Client: Which surface of the target does this binder cover?

Consultant: The target is the glucose-specific IIA component of a PTS system, from the Terrabacteria group. The binder, a minibinder, covers a hydrophobic patch bordered by polar and charged residues. Structures and binding effects alike are computed, not measured, and may be mistaken.

Client: The target sequence is: MRRSSFAIWQAQEGLAVVFGLFGKRSKPVTVAAPLAGEVRPISEAPDPVFAEKMLGDGFCVFPAAVDRTTVVSPVDGEVVNLFPTGHAVGLRTPDGLEVLVHVGIDTVKLQGRGFRALVAQGDRVSAGQPMLEVDLGSIQSDVPSLATPVLLTNLDDKRTWRLDRQGKVEAGEPVATVDP

The starting binder is: MTYEEREKRLYRIMRRRIKKAGMPDESFKKALEKISDPDLPDFLIKNFNEKQLDKFFKQLVELLKKQ

Co-folded model of the target and the binder:
């Protein structure tokens, strides 16, 4: 049966109900914290490329702990970019939203030291699923910050979002909502 | 579009924004060095469309002028 059959939608101005059959594309996306720490707006990231939203709007997590940490997926989706050094992961949700998690500032200069990928490009992941192991303690003194941007990299100018909370969070805790 | 075509598009847009800003051609190297993540150009090539690239390089040029 084709989902275009109109048993319900031909009866009324229930266009929202009819397009609710396409509803996976109309549902909000929840964006979770990829690691524990303090959530702040992306404008507080200690790097102007991130803070000026050059890669997109979003938020930044400032980790409190400097131990070995598991970085988790902020969304349900597919791994579409796994940076070769393992410091950043790009994800795409079912509705096409792309989210980039960039662990720390200038961490690419470590050439993978302290990072281990738990996923591969093309993998499907759920929000809260481990993606990286990071030894924050071993790298802390070698980079200017462990602040971890979470960026909405292809957010259409008309697609709204909100930062639902700031302050202390655990890994996997909902932080932001991207509207349909 | 091939990766090579996307790469050429990225550099074309970057050079256009540098020229429009009245910056010298040497600013091309400085623009790339300001992107401190050497994997970032590859990410942009693969994932940013022309509108996103134009906005990115417009902002990068503005950032470089503040230095």
């Amino acid at each position: 049966m084709r989902r275009s059959s109109f048993a319900i939608w031909q009866a009324q101005e229930g266009l929202a109900v009819v397009f609710g059959l396409f509803g996976k594309r109309s549902k909000p996306v929840t964006v979770a914290a990829p690691l524990a720490g303090e959530v702040r707006p992306i404008s507080e990231a200690p790097d102007p490329v991130f803070a000026e939203k050059m890669l997109g709007d979003g938020f930044c997590v400032f980790p409190a702990a400097v131990d070995r940490t598991t970085v988790v997926s902020p969304v349900d989706g597919e791994v579409v970019n796994l940076f070769p050094t393992g410091h950043a992961v790009g994800l795409r949700t079912p509705d096409g939203l792309e989210v980039l998690v960039h662990v720390g500032i200038d961490t690419v200069k470590l050439q993978g030291r302290g990072f281990r990928a738990l996923v591969a490009q093309g993998d499907r992941v759920s929000a809260g699923q481990p993606m990286l192991e990071v030894d924050l303690g071993s790298i802390q003194s070698d980079v200017p910050s462990l602040a971890t941007p979470v960026l909405l990299t292809n957010l259409d100018d008309k697609r709204t979002w909100r930062l639902d909370r700031q302050g202390k969070v655990e890994a996997g805790e909902p932080v932001a909502t991207v509207d349909p | 579009m091939t990766y090579e075509e996307r790469e050429k598009r990225l550099y074309r847009i970057m050079r256009r924004r540098i020229k429009k800003a009245g910056m010298p051609d040497e600013s091309f190297k400085k623009a790339l060095e300001k992107i401190s993540d050497p994997d970032l150009p590859d990410f942009l090539i693969k994932n940013f469309n022309e509108k996103q690239l134009d906005k990115f390089f417009k902002q990068l040029v503005e950032l470089l002028k503040k230095q």

Each step modifies the incumbent, the best design so far. The binder's Leu44, in helix 3, just grazes target Leu55. Is Leu44Phe predicted to make a better or a worse binder?

Consultant: A far worse one, with no reliable pose. Perhaps the larger ring disturbs the packing of helix 3. Leu44 stays.

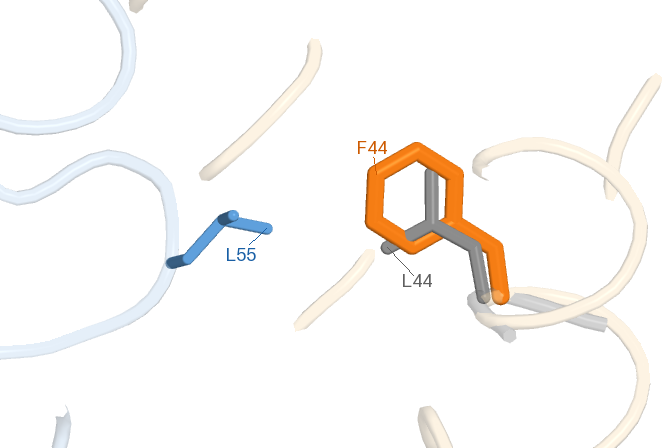
Leu44Phe overlaid on the earlier pose near target Leu55, with the old side chain gray, the new one orange and target residues blue. Throughout, dashed lines are the polar contacts of just the one model drawn; only those that persist from model to model count as bonds in the text.

Client: Binder Asn47, also in helix 3, hydrogen-bonds to target Asn81. Should Asn47Pro bind worse than the incumbent?

Consultant: Yes, far worse in the prediction, which finds no convincing placement. Proline cannot offer that hydrogen bond and probably distorts the helix too, so Asn47 remains.

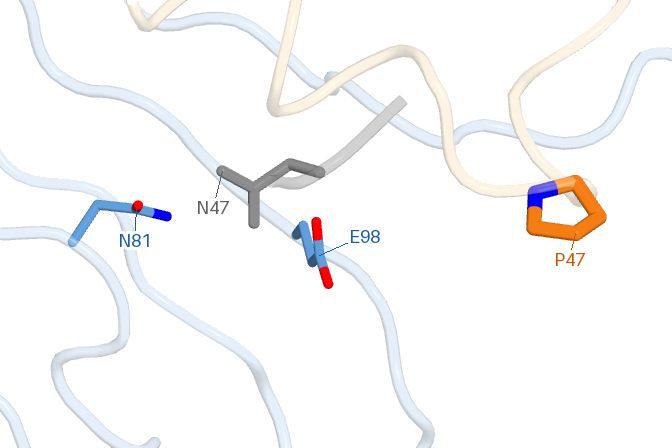
Asn47Pro overlaid on the earlier pose, with target Asn81 and Glu98.

Client: Phe56, in the binder's helix 4, rests against target Met54 and Leu55. Would you keep Phe56Met or drop it?

Consultant: Drop it; predicted binding suffers badly, and the pose becomes uncertain. Methionine is hydrophobic too, but a flexible chain probably cannot replace the ring's broad, rigid face.

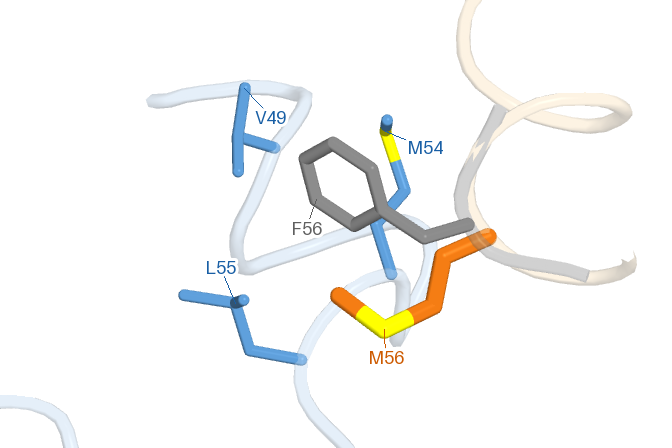
Phe56Met overlaid on the earlier pose, with target Val49, Met54 and Leu55.

Client: Binder Lys66, near the end of helix 4, only brushes target Glu52. Is Lys66Arg expected to weaken binding?

Consultant: No, it is predicted to strengthen it. Arg66 forms a salt bridge with Glu52. The charge is the same, so the gain likely comes from arginine's longer reach and its wider spread of hydrogen-bond donors. This becomes the incumbent.

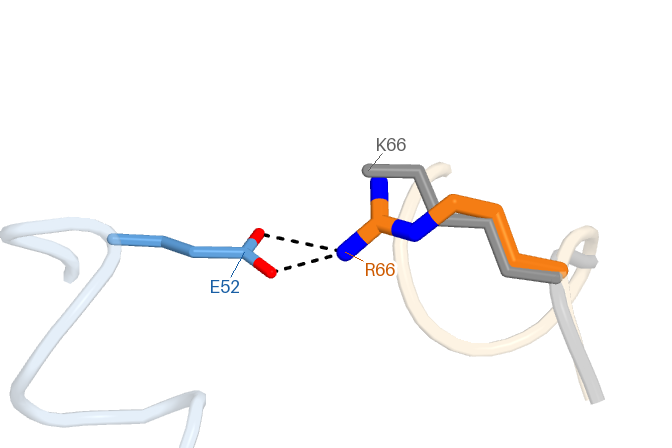
Lys66Arg beside target Glu52.

Client: Binder Leu60, in helix 4, lies against target Met54. Does Leu60Tyr represent a predicted improvement?

Consultant: No; modelled binding is about the same. Tyr60 also leans on Met54, so the ring apparently does leucine's job without adding a partner. Leu60 stays.

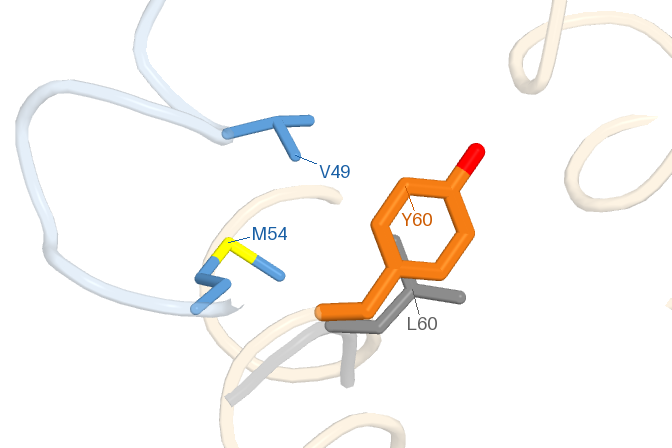
Leu60Tyr with target Val49 and Met54.

Client: The next step combines Leu40Met, Phe48Glu and Leu63Val. Binder Leu40 in helix 3 and Phe48 in a loop both contact target Leu55, while Leu63 in helix 4 meets target Pro48. Better or worse?

Consultant: Far worse by prediction, with no dependable pose, so all are discarded. Putting a charge against Leu55 is a plausible cause, as is shortening the side chain at Pro48, but no single replacement can be blamed.

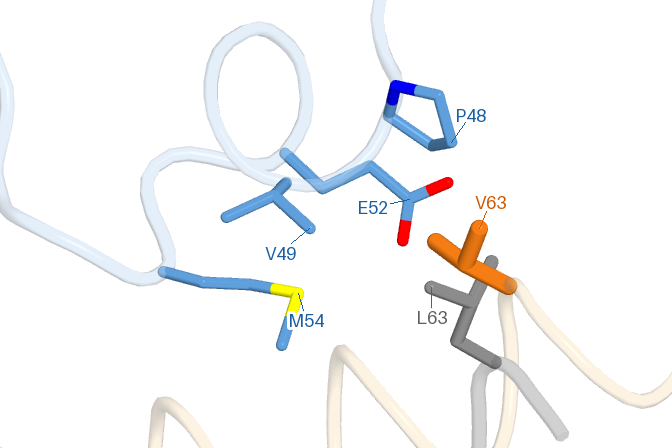
Leu63Val overlaid on the earlier pose, with target Pro48, Val49, Glu52 and Met54.

Client: Back at binder Asn47, with its hydrogen bond to target Asn81, should Asn47Gly bind worse than the incumbent?

Consultant: Yes, the prediction is worse, and Asn47 is retained. Gly47 makes no lasting contact, and binder Phe43 also loses touch with Asn81. Glycine and proline both remove the amide and both suit helices poorly, so either effect could contribute.

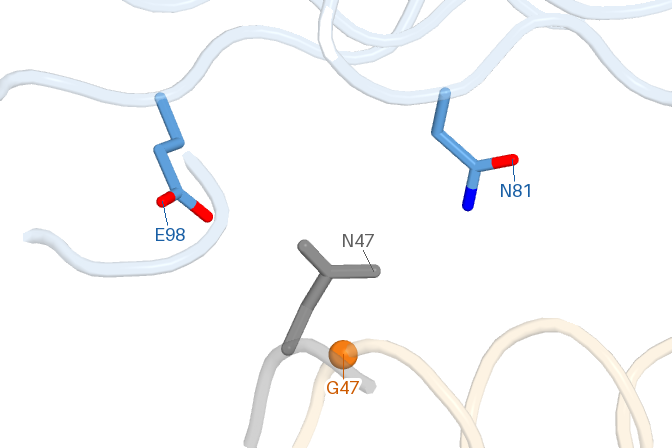
Asn47Gly with target Asn81 and Glu98.

Client: Binder Leu60 still sits against target Met54. Would you keep or drop Leu60Arg?

Consultant: Drop it; computed binding falls sharply and no trustworthy pose emerges. Since tyrosine is tolerated, size alone is an unlikely cause. More probably, a charge is unwelcome against this hydrophobic surface.

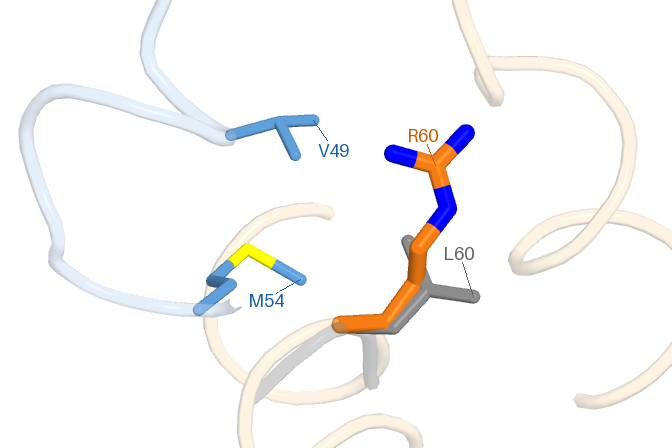
Leu60Arg with target Val49 and Met54.

Client: In the incumbent, binder Asp37 sits in a loop and touches target Val108. Is Asp37Asn expected to weaken binding?

Consultant: No, predicted binding is essentially unchanged. Asn37 hydrogen-bonds to target Asp106, and binder Asp39 picks up contact with Val108. This looks like an even exchange, and Asp37 is kept.

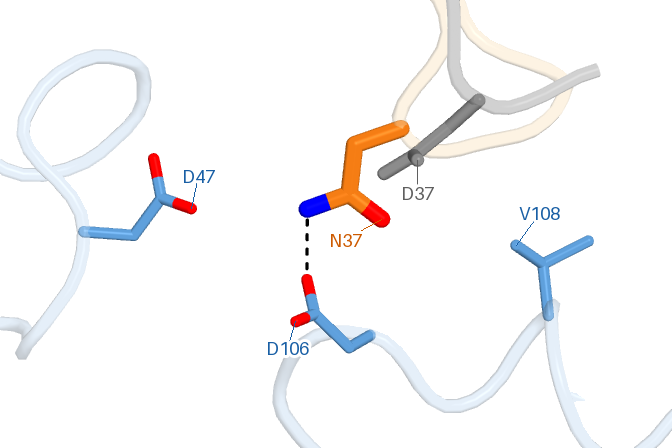
Asp37Asn, with the old binder overlaid on the new pose, near target Asp47, Asp106 and Val108.

Client: Binder Leu63 contacts target Pro48. Does Leu63Tyr improve the prediction?

Consultant: Yes, it is predicted to bind better and becomes the incumbent. Tyr63 keeps Pro48 and also reaches target Glu52 and Met54, so the ring probably covers surface that leucine leaves open. Elsewhere, binder Lys51 gains a salt bridge with target Asp157, which may help.

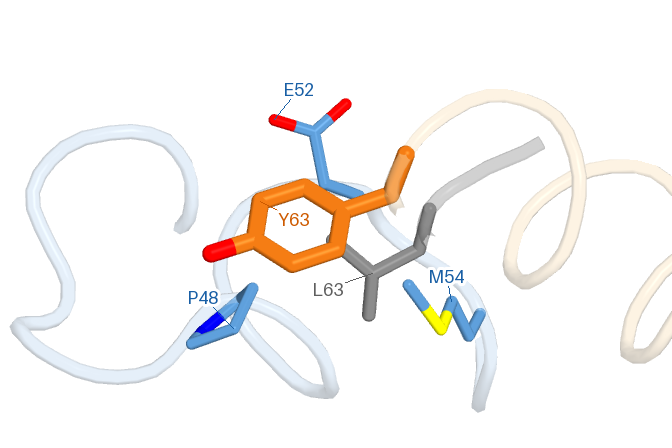
Leu63Tyr with target Pro48, Glu52 and Met54.

Client: Now take Lys34Ile, Asp39Gly and Gln59Lys together. Binder Lys34, in helix 2, has no regular partner, and loop residue Asp39 touches target Phe83 and Val108. Gln59, in helix 4, hydrogen-bonds to the backbone of target Glu52 and contacts Met54. Better or worse?

Consultant: Better, as modelled, and the whole set carries forward. Ile34 grazes target Val49, Gly39 only skims Phe83, and Lys59 lies along target Lys53 and Met54. Binder Leu40 gains Val49 and Phe43 gains Leu55, while Asp37 leaves Val108 and sits near the like-charged target Asp106. Improved hydrophobic packing may explain the result, but the credit cannot be divided.

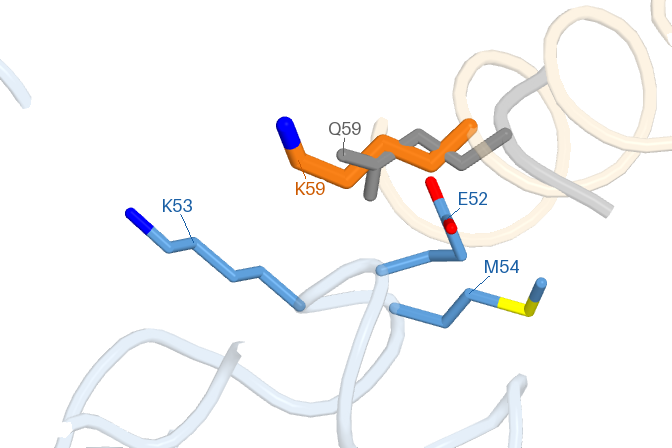
Gln59Lys with target Glu52, Lys53 and Met54.

Client: With binder Asp37 now close to target Asp106, should Asp37Lys bind worse than the incumbent?

Consultant: No, it should bind better, according to the prediction. Lys37 forms salt bridges with target Asp47 and Asp106, likely turning repulsion into attraction. The neutral asparagine, though tried in an earlier design, brings no gain, which suggests that positive charge matters. Lys37 joins the incumbent.

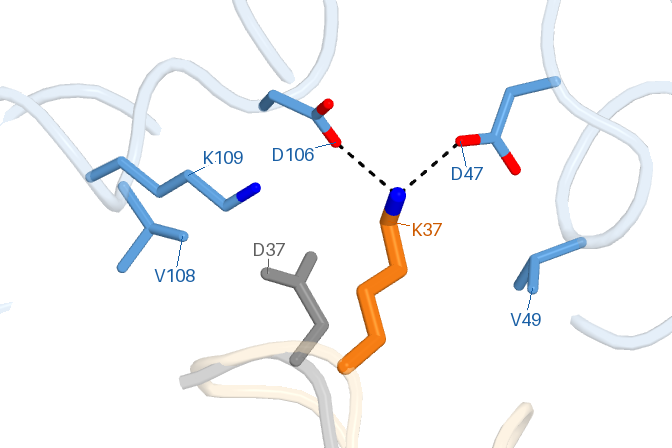
Asp37Lys with target Asp47, Val49, Asp106, Val108 and Lys109.

Client: Binder Glu62, in helix 4, has no stable contact with the target. Keep or drop Glu62Gly?

Consultant: Either way; predicted binding hardly shifts. Gly62 has no partner either, so the position seems to matter little to the interface. The incumbent retains Glu62.

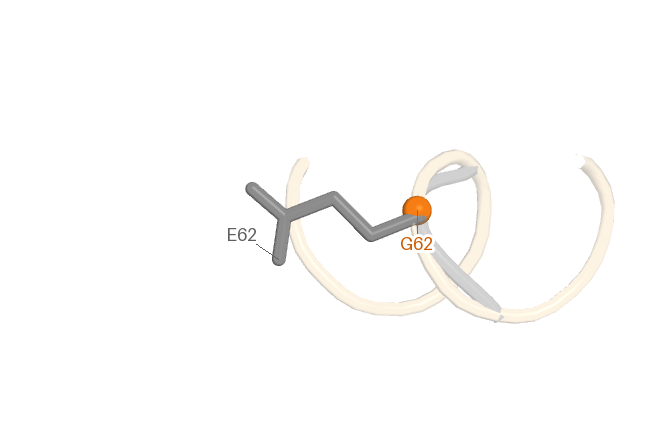
Glu62Gly, with no target residue near enough to draw.

Client: Consider Met14Lys, Pro41Glu and Phe43Trp together. Binder Met14 in helix 1 and Pro41 in helix 3 make no consistent target contact, while Phe43 nestles against target Leu55, Phe83 and Leu100. Is the combination expected to weaken binding?

Consultant: Yes, predicted binding is much weaker, so it is set aside. Lys14 and Glu41 find no partners. Trp43 keeps the old contacts and adds target Thr153, but binder Phe48 loses Thr153 and Pro38 loses target Lys109. The bigger ring may displace its neighbours, or the other replacements may unsettle the fold; this step cannot separate them.

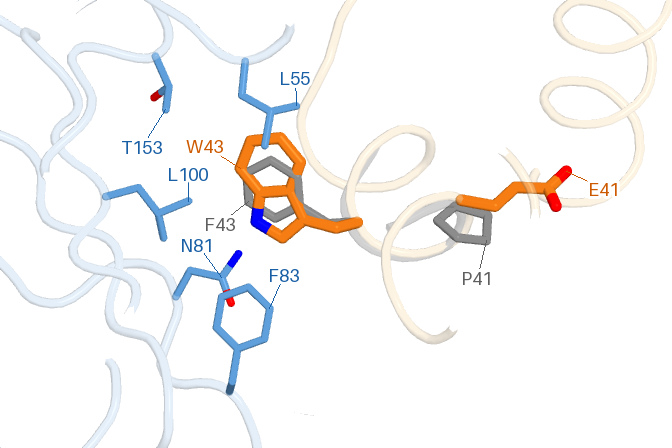
Phe43Trp and Pro41Glu with target Leu55, Asn81, Phe83, Leu100 and Thr153.

Client: Binder Tyr11, in helix 1, makes no persistent target contact. Is Tyr11Lys a predicted improvement?

Consultant: No, a predicted regression, and Tyr11 stays. Lys11 has no partner either, so the contacts offer no explanation. The tyrosine may support the binder's own fold.

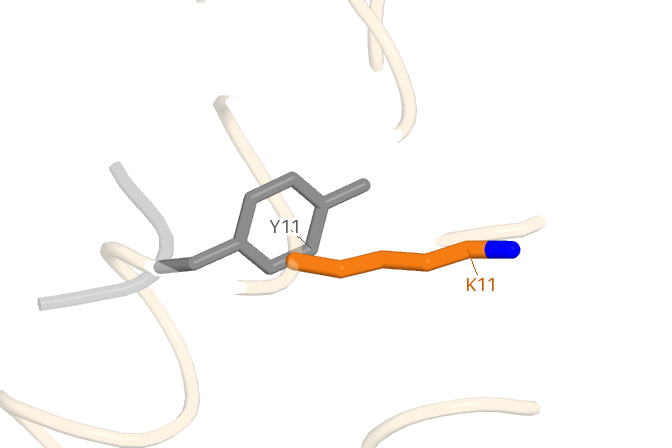
Tyr11Lys, with no target residue near enough to draw.

Client: Binder Pro38, in a loop, rests on target Lys109. Is Pro38Leu predicted to be better or worse?

Consultant: Neither; it stays comparable in the model. Leu38 contacts target Asp47, Val49 and Phe50, and its backbone hydrogen-bonds to target His87 and His102. Binder Phe43 gains Asn81 and Phe56 gains Val49. However, Lys37 loses its salt bridge with Asp47, Leu40 loses Val49, and Phe43 loses Leu55. Gains and losses seem to cancel, and Pro38 remains.

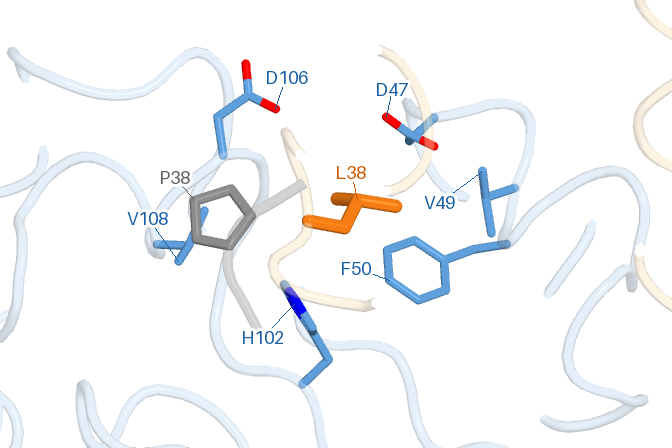
Pro38Leu, with the old binder overlaid on the new pose, near target Asp47, Val49, Phe50, His102, Asp106 and Val108.

Client: Which design is best overall?

Consultant: The one carrying Lys34Ile, Asp37Lys, Asp39Gly, Gln59Lys, Leu63Tyr and Lys66Arg. It is predicted to bind far better than the start, with a confidently modelled interface.

Its sequence is: MTYEEREKRLYRIMRRRIKKAGMPDESFKKALEIISKPGLPDFLIKNFNEKQLDKFFKKLVEYLKRQ

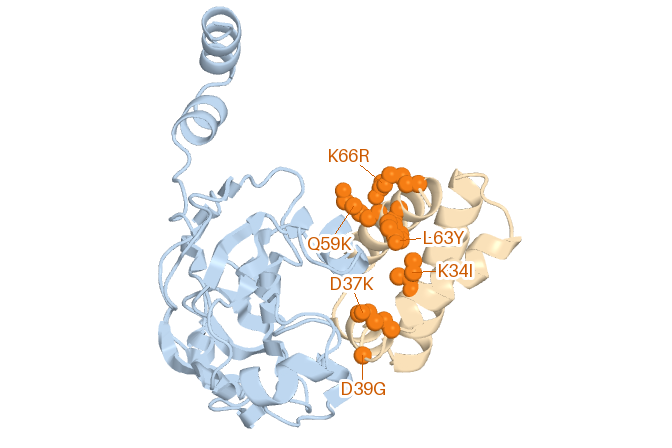
The final complex, with the target pale blue, the binder pale orange and side chains that differ from the start as orange spheres.

Client: What does this target want from a binder?

Consultant: The predictions favor a hydrophobic centre over target Met54 and Leu55. Binder Leu40, Phe43 and Phe48 gather around Leu55, with Phe43 extending to Phe83 and Leu100. Position 56 prefers phenylalanine to methionine, position 60 accepts leucine or tyrosine, and position 63 does better with a tyrosine spanning target Pro48, Glu52 and Met54.

Around that centre, they favor positive side chains facing the target's acids: binder Lys37 at Asp47 and Asp106, and Arg66 at Glu52. The final model also pairs binder Lys55 with target Asp157 and binder Gln52 with the backbone of target Thr153, though neither position is varied here.

They disfavor arginine at binder position 60, phenylalanine at 44, and proline or glycine at 47, even though Asn47 is not among the final contacts. They also argue for caution away from the interface, where replacing Tyr11 with lysine costs predicted binding without any visible loss of contact.